The target was 8-oxo-dGTP diphosphatase from Planctomycetaceae.

Target sequence: MSARKSNRIGIAVVEYQRQFLIGVRDAHAPLAGFHEFPGGKCEPDESAEQCAVRECLEETGLKVTALQEIRYEEHAYDHADVQLHFWLCQPVETQTVFTDQNLKGFHWIPAKHLLDLRFPEANKSLIELLVNTYASE

Starting nanobody binder, numbered sequentially along the chain: QVKLQESGGGLVQPGGSLRLSCASSVPILRFTTIGWYRQAPGKQRELVAGIILLRRLEYADSVKGRFTISRDDAKNTVFLQMNSLTTEDTAVYYCNAKAIPGGKDYDYWGQGTQVTVSS

Folding the sequences together gives this model.
């Protein structure tokens, strides 16, 4: 039985006042132009929770607290498995959230508008969960 | 180890009220869902009320307008206020919480508390 590579991905689903922190995938990346949450590959010995927080800080400059894992997805490729861990997060400091506009290309998007955005097909059920939870009263 | 402990059940007359509590050994914010199920003798366990992702409240149609779910995060406790009770509400009420830490599904149940509505 040969060993398979396993890539753990930590993703920060950052919520504040029914808005989510959303970016657009780089023009040179797979699915260019699609919307995305902050996230990236876990380091060795790093939990997906820690990874989501670290990647959010690196990619957006925003310090967040991870609250809970809300979605897990596993995708198999030829020689590697990719494990996606989606962690619900909130900003550590809230008094300047909507007044701080330099989030390195990420923007706050109201939950009610998430269905208007182009997300990868694999994220569809997550987006529906967020809209159903946060867009209504 | 996560533990859920219900309390507040008992015997009540039709039209009366009861308030159930579910004390959690961990903060409520750790759960993707937390709420109440009930099971009457000879029937399947059914959802009564739940809190989804700390925000969305759901109720079974049979209890809407009579039951209210709420929480006290400082006390790690979820409540079910039950008003206008009828004999149809007689059941064992279970606290349930779900979480997926580390991508693994966990489903936690309390031991249940009996609610009996009888004249």
């Amino acid at each position: 039985m040969s060993a398979r590579k396993s890539n753990r991905i930590g993703i920060a689903v950052v919520e504040y006042q029914r808005q989510f922190l959303i970016g657009v995938r780089d023009a040179h990346a797979p699915l260019a132009g699609f919307h995305e949450f902050p996230g990236g590959k876990c380091e060795p010995d790093e939990s997906a929770e820690q990874c989501a927080v670290r990647e959010c800080l690196e990619e957006t400059g925003l310090k967040v607290t991870a609250l809970q894992e809300i979605r897990y997805e596993e995708h198999a490729y030829d020689h590697a498995d990719v494990q996606l861990h989606f962690w619900l997060c909130q900003p550590v400091e809230t008094q300047t959230v909507f007044t701080d506009q330099n989030l390195k290309g990420f923007h706050w998007i109201p939950a009610k508008h998430l269905l208007d955005l182009r997300f990868p097909e694999a994220n569809k059920s997550l987006i529906e969960l967020l809209v159903n939870t946060y867009a209504s009263e | 180890q996560v533990k859920l402990q219900e309390s507040g059940g008992g015997l009540v007359q039709p039209g009366g009220s009861l308030r159930l509590s579910c004390a959690s050994s961990v903060p409520i914010l750790r759960f993707t869902t937390i709420g109440w199920y009930r099971q009457a003798p000879g029937k399947q366990r059914e959802l009564v009320a739940g809190i989804i992702l700390l925000r969305r409240l759901e109720y079974a149609d049979s209890v809407k307008g009579r039951f209210t779910i709420s929480r006290d995060d400082a006390k790690n406790t979820v409540f079910l206020q039950m008003n206008s009770l009828t004999t149809e509400d007689t059941a064992v009420y279970y606290c349930n919480a779900k979480a997926i830490p580390g991508g693994k599904d966990y489903d936690y149940w309390g031991q249940g508390t009996q609610v009996t509505v009888s004249s």

All structures and binding outcomes here were predicted by computation, and none was measured.

Variant 1 introduced L54V and G103S into the starting design, the initial template, and computed binding fell sharply. Binder Leu54 in CDR2 had only grazed target Leu67 and Gln68, while Gly103 in CDR3 had made a backbone hydrogen bond to target Glu69. The variant had no reliable pose, and the effects of its mutations could not be separated.

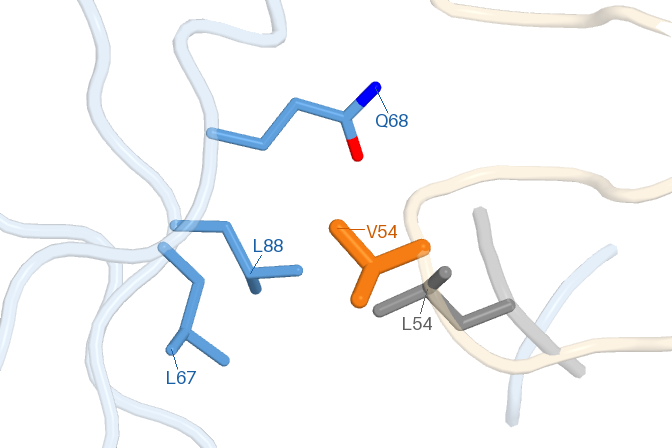
L54V is shown near target Leu67, Gln68 and Leu88, with the old side chain gray, the new one orange and target residues blue. Only one of the repeated predictions is pictured each time, with dashes for its possible hydrogen bonds; the description keeps to bonds found in a majority of the models.

Variant 2, R30H with G103W, was predicted to be strongly deleterious. Arg30 in CDR1 had lain lightly against target Leu67 and Gln68. Tryptophan may have crowded the spot where the binder's Gly103 backbone met target Glu69, but no dependable structure emerged to show this.

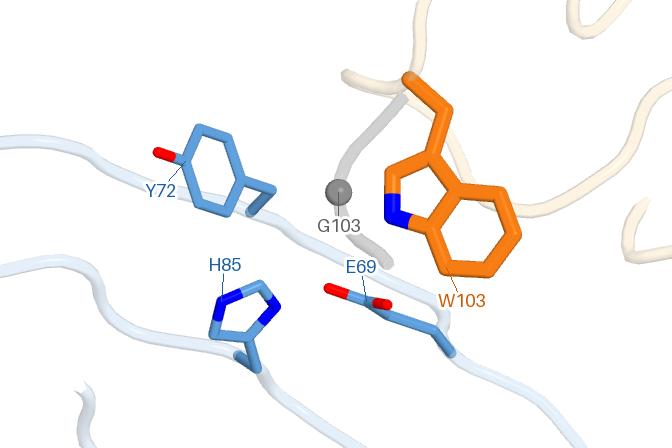
G103W, overlaid on the template's pose, is shown with target Glu69, Tyr72 and His85.

Variant 3 combined I100R and G102N in CDR3 and was predicted to be neutral, so the template stayed. Binder Ile100 had rested against target Glu69, Ile70 and Arg71, and the longer arginine exchanged the Ile70 contact for Tyr72. Binder Asn102 kept glycine's backbone hydrogen bond to target Glu69, an interaction that needs no particular side chain.

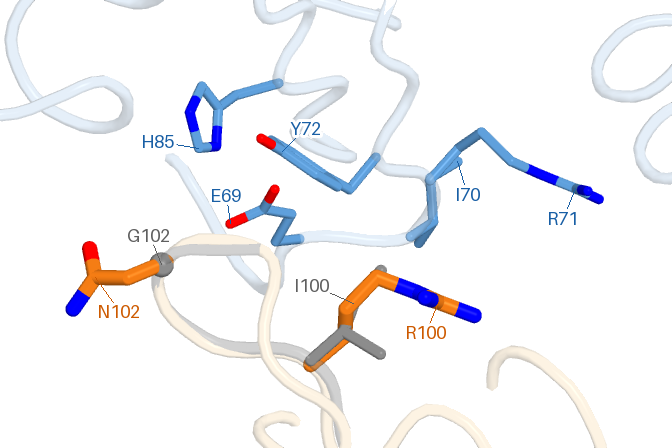
I100R and G102N are shown with target Glu69, Ile70, Arg71, Tyr72 and His85.

With R55M and G103I, variant 4 was predicted to destabilize the complex greatly. Arg55 in CDR2 had formed a salt bridge with target Glu15 and leaned on target Tyr134. Methionine cannot supply that charge, but the binder also lost Gly103, and without a credible pose the cause remained open.

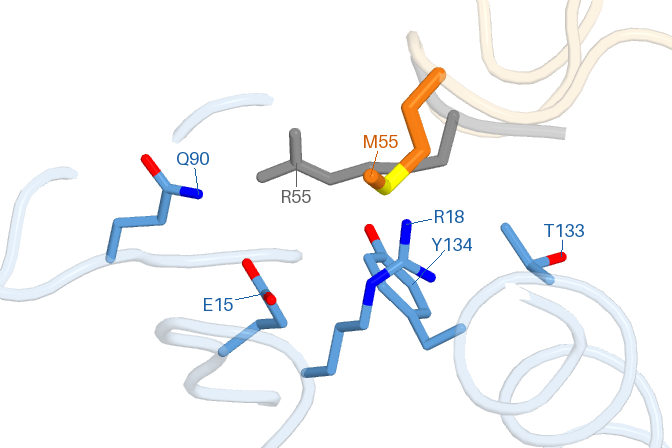
R55M is shown near target Glu15, Arg18 and Tyr134.

Variant 5 carried L29Y and I100V, and computed binding went down. Tyr29 in CDR1 preserved leucine's contact with target Leu67 and its backbone hydrogen bond to target Gln68. The binder's shorter Val100 still met target Glu69 and Ile70 but no longer reached Arg71. That loss may have contributed, although binder Arg55 gained contact with target Arg18.

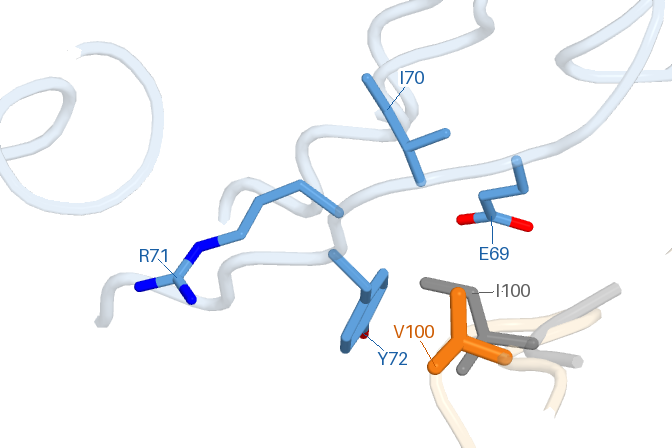
I100V is shown beside target Glu69, Ile70, Arg71 and Tyr72.

R56K and G102N, in variant 6, were predicted to be deleterious. In CDR2, Lys56 retained arginine's hydrogen bond to the target Asn132 backbone and its contact with target Thr133, even adding a bond to Asn132. However, binder Asn102 lost its backbone bond to target Glu69, as did binder Thr32 to target Gln68. Since Asn102 had kept its bond in variant 3, the combination may have shifted the binder along the target strand.

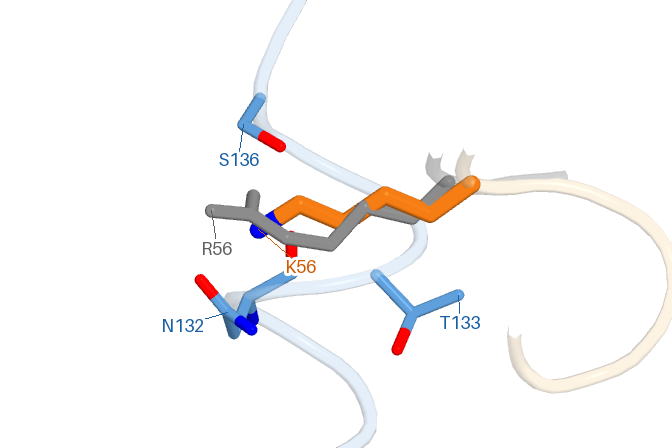
R56K is shown with target Asn132, Thr133 and Ser136.

Variant 7 made the single mutation L53I, and computed binding dropped steeply. Leu53 in CDR2 had nestled among target Ile70, Leu129 and Thr133, between strand and helix, with a backbone hydrogen bond to target Tyr134. The variant could not be placed reliably. Isoleucine is similarly hydrophobic but branches closer to the backbone, which suggested that this site selects for shape.

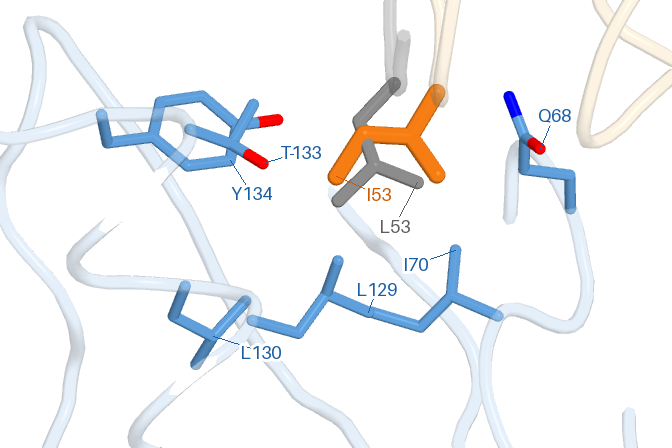
L53I is shown among target Ile70, Leu129, Thr133 and Tyr134.

G103D alone, in variant 8's neighbouring loop position, is a separate case from variant 8 itself, which paired L54F with I100V and was predicted to be highly deleterious. No trustworthy pose resulted. The binder had kept a pose with Val100 in variant 5, so suspicion fell on the bulky Phe54, placed where leucine had just brushed target Leu67 and Gln68, though that mutation was not tested alone.

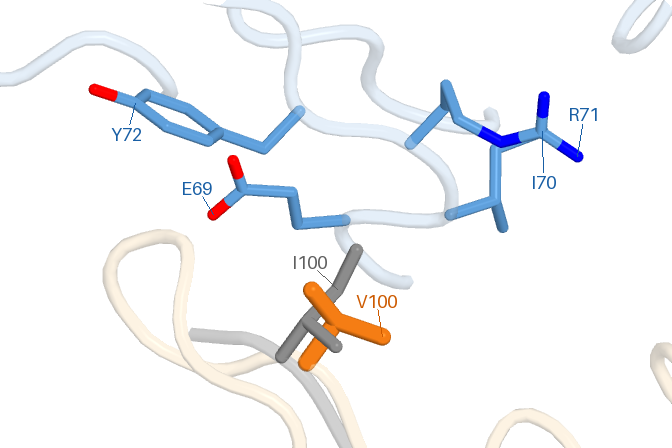
I100V is shown against target Glu69, Ile70, Arg71 and Tyr72.

Variant 9, G103D alone, was predicted to destabilize the complex severely. The binder's Gly103 backbone had bonded to target Glu69, and replacing this residue was enough to leave no convincing pose. Charge repulsion was possible, but variants with uncharged replacements had fared badly too. A need for glycine's small size or backbone freedom fitted them all.

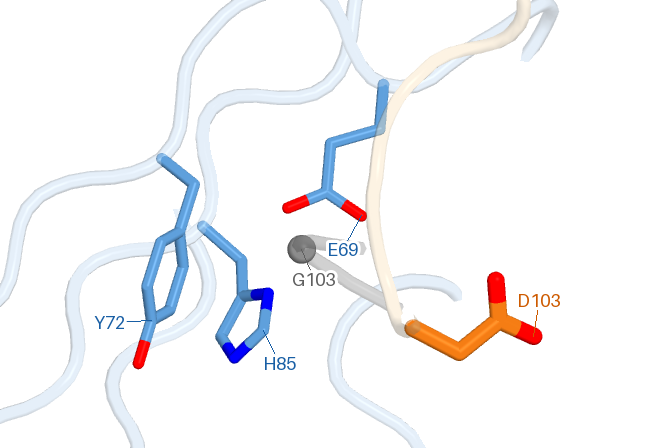
G103D, overlaid on the template's pose, is shown with target Glu69, Tyr72 and His85.

Variant 10 placed T32K in CDR1, and computed binding went up. Lysine kept the backbone hydrogen bond to target Gln68 and added a hydrogen bond to the backbone of target Ile70, while binder Arg55 came against target Arg18. Lysine's long, amine-tipped side chain plausibly reached an acceptor that threonine could not. This variant became the template.

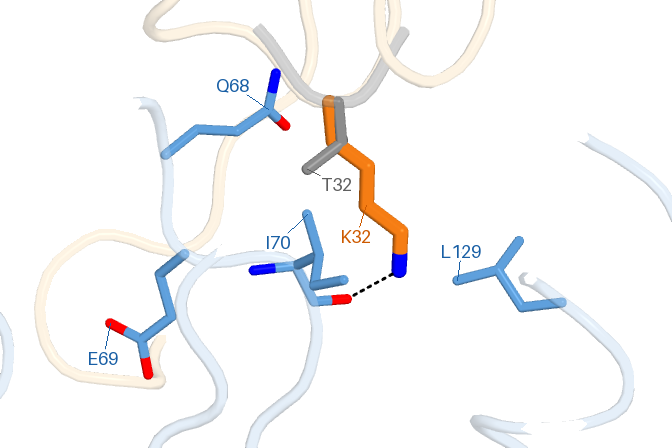
T32K is shown with target Gln68, Glu69, Ile70 and Leu129.

G102D and G103M together, in variant 11, were predicted to be strongly deleterious. Both CDR3 positions lost their backbone bonds to target Glu69. Binder Met103 instead lay against target Tyr72 and Glu74, and binder Leu54 against target Gln68. In CDR1, Leu29 left target Leu67, and Lys32 lost its bonds to target Gln68 and Ile70. The new packing apparently could not replace the hydrogen bonding along the strand.

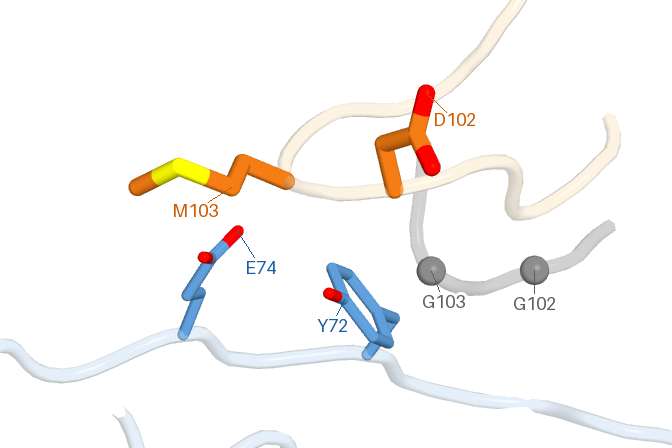
G102D and G103M are shown near target Tyr72 and Glu74, with the old binder overlaid on the new pose.

Variant 12 made L53I on the Lys32 template, and computed binding again fell sharply. Binder Ile53 only skimmed target Gln68 and Ile70, giving up leucine's contacts with the target helix, and the salt bridge from binder Arg55 to target Glu15 disappeared. Leucine's fit therefore seemed to position its CDR2 neighbour as well.

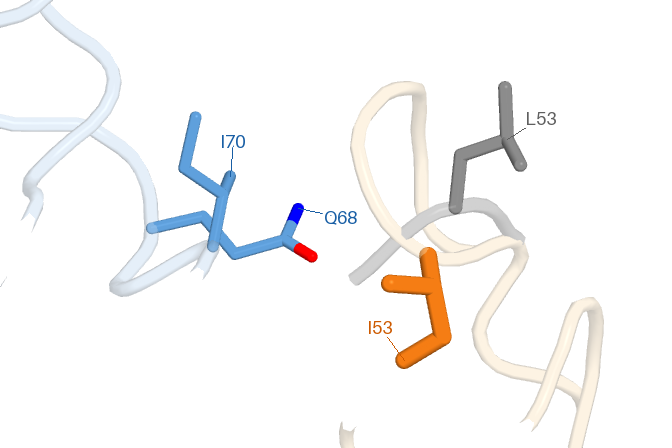
L53I is shown near target Gln68 and Ile70, with the old binder overlaid on the new pose.

In variant 13, G102R was predicted to destabilize the complex greatly. Binder Gly102 had bonded through its backbone to target Glu69, whereas the variant had no dependable pose. Arginine might seem a good partner for glutamate, but it was perhaps too large for this part of the loop.

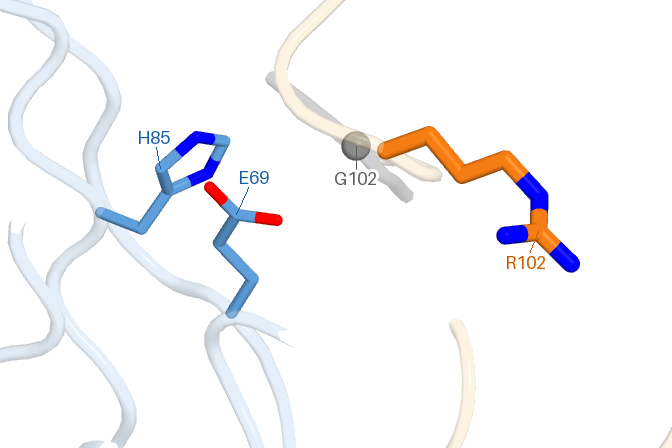
G102R is shown with target Glu69 and His85.

Variant 14 combined L29I and P101Q and was predicted to be beneficial. Ile29 in CDR1 kept the backbone bond to target Gln68 but lost leucine's packing against target Leu67. Gln101 in CDR3, like proline, hardly met target Glu69. The contacts did not explain the gain, and both mutations passed into the template.

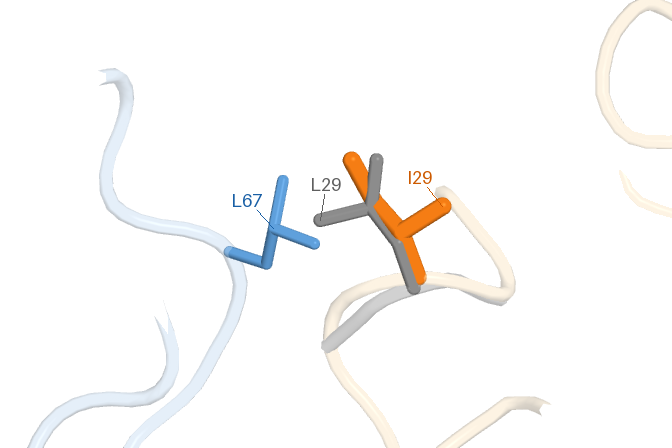
L29I is shown beside target Leu67.

With R55D and I100H in variant 15, computed binding went far down. Binder Arg55 had paired with target Glu15 and rested on Tyr134, despite the nearby positive charge of target Arg18. Aspartate would be expected to repel Glu15. However, histidine also replaced the binder's Ile100 against the target strand, and no reliable pose was available to distinguish the effects.

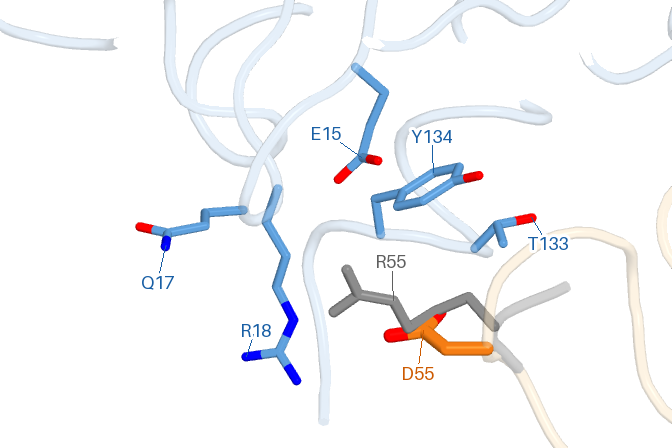
R55D, overlaid on the template's pose, is shown with target Glu15, Arg18 and Tyr134.

Variant 16, I28V with G102D, was predicted to stabilize the complex and became the template. Position 28 in CDR1 had no lasting target contact before or after, and binder Asp102 preserved the backbone bond to target Glu69, so the contacts left the gain unexplained. Aspartate was at least tolerated here, which pointed to G103M as the likelier problem in variant 11.

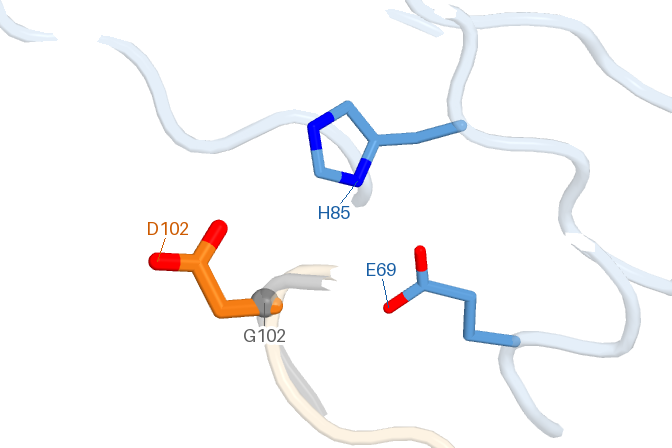
G102D is shown with target Glu69 and His85.

R30L and R56N, in variant 17, were predicted to be severely deleterious. In this template, binder Arg30 formed a salt bridge with target Glu49 and a hydrogen bond to the target Leu67 backbone, neither possible for a leucine side chain. Asparagine may also have been too short to reproduce binder Arg56's contacts with target Asn132 and Thr133. The pose was too uncertain to tell.

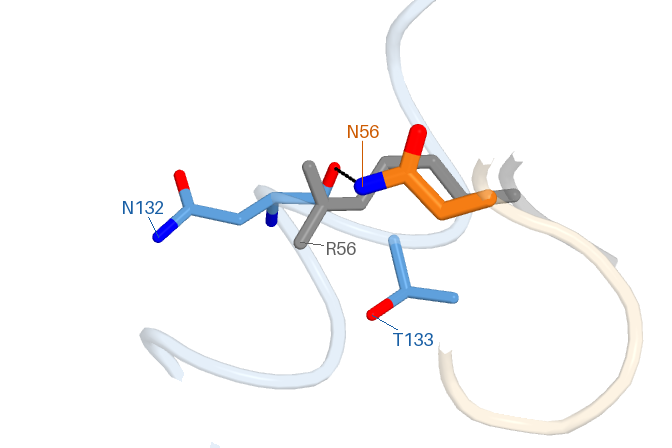
R56N is shown beside target Asn132 and Thr133.

Variant 18 carried R56T and I100K, and computed binding declined steeply. Binder Thr56 bonded to the backbone of target Thr133 but lost arginine's packing there and its bond to target Asn132. Binder Lys100 kept isoleucine's contacts and added target Tyr72. The visible losses thus lay at position 56, although neither mutation was isolated.

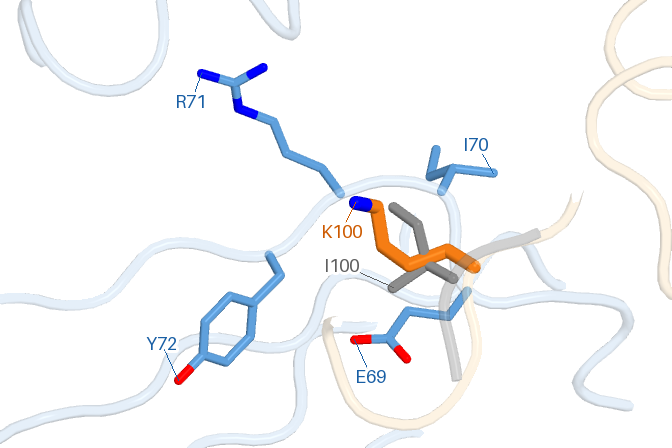
I100K is shown with target Glu69, Ile70, Arg71 and Tyr72.

The best design was variant 16, which carried I28V, L29I, T32K, P101Q and G102D. Its computed binding was far above that of the starting design, and its interface was predicted with confidence.

Final sequence: QVKLQESGGGLVQPGGSLRLSCASSVPVIRFKTIGWYRQAPGKQRELVAGIILLRRLEYADSVKGRFTISRDDAKNTVFLQMNSLTTEDTAVYYCNAKAIQDGKDYDYWGQGTQVTVSS

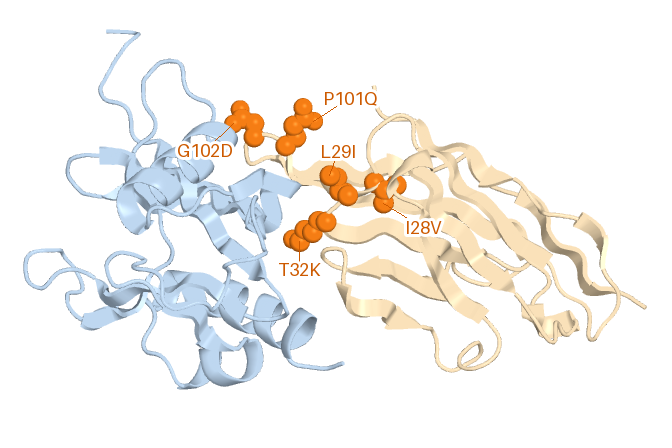
The whole final complex is shown with the target pale blue, the binder pale orange and side chains that differ from the start as orange spheres.

The predictions favored a binder that held the target strand through backbone hydrogen bonds, from CDR1 positions 29, 31 and 32 to target Gln68 and from CDR3 positions 102 and 103 to target Glu69. Lysine at binder position 32 was the only individually isolated improvement, although its added bond to target Ile70 was absent from the final model. Binder position 103 called for glycine, while 102 accepted aspartate. Binder Ile100 covered target Glu69 to Arg71, and arginine was tolerated there alongside Asn102.

In CDR2, the predictions favored leucine at 53, fitted between the target's strand and helix. They also supported keeping binder Arg55 for target Glu15, binder Arg56 for target Asn132 and Thr133, binder Leu54 for target Leu67, and CDR1 Arg30 for target Glu49, though this evidence came from paired mutations. The clearest things to avoid in the binder were isoleucine at 53, arginine at 102 and replacement of Gly103.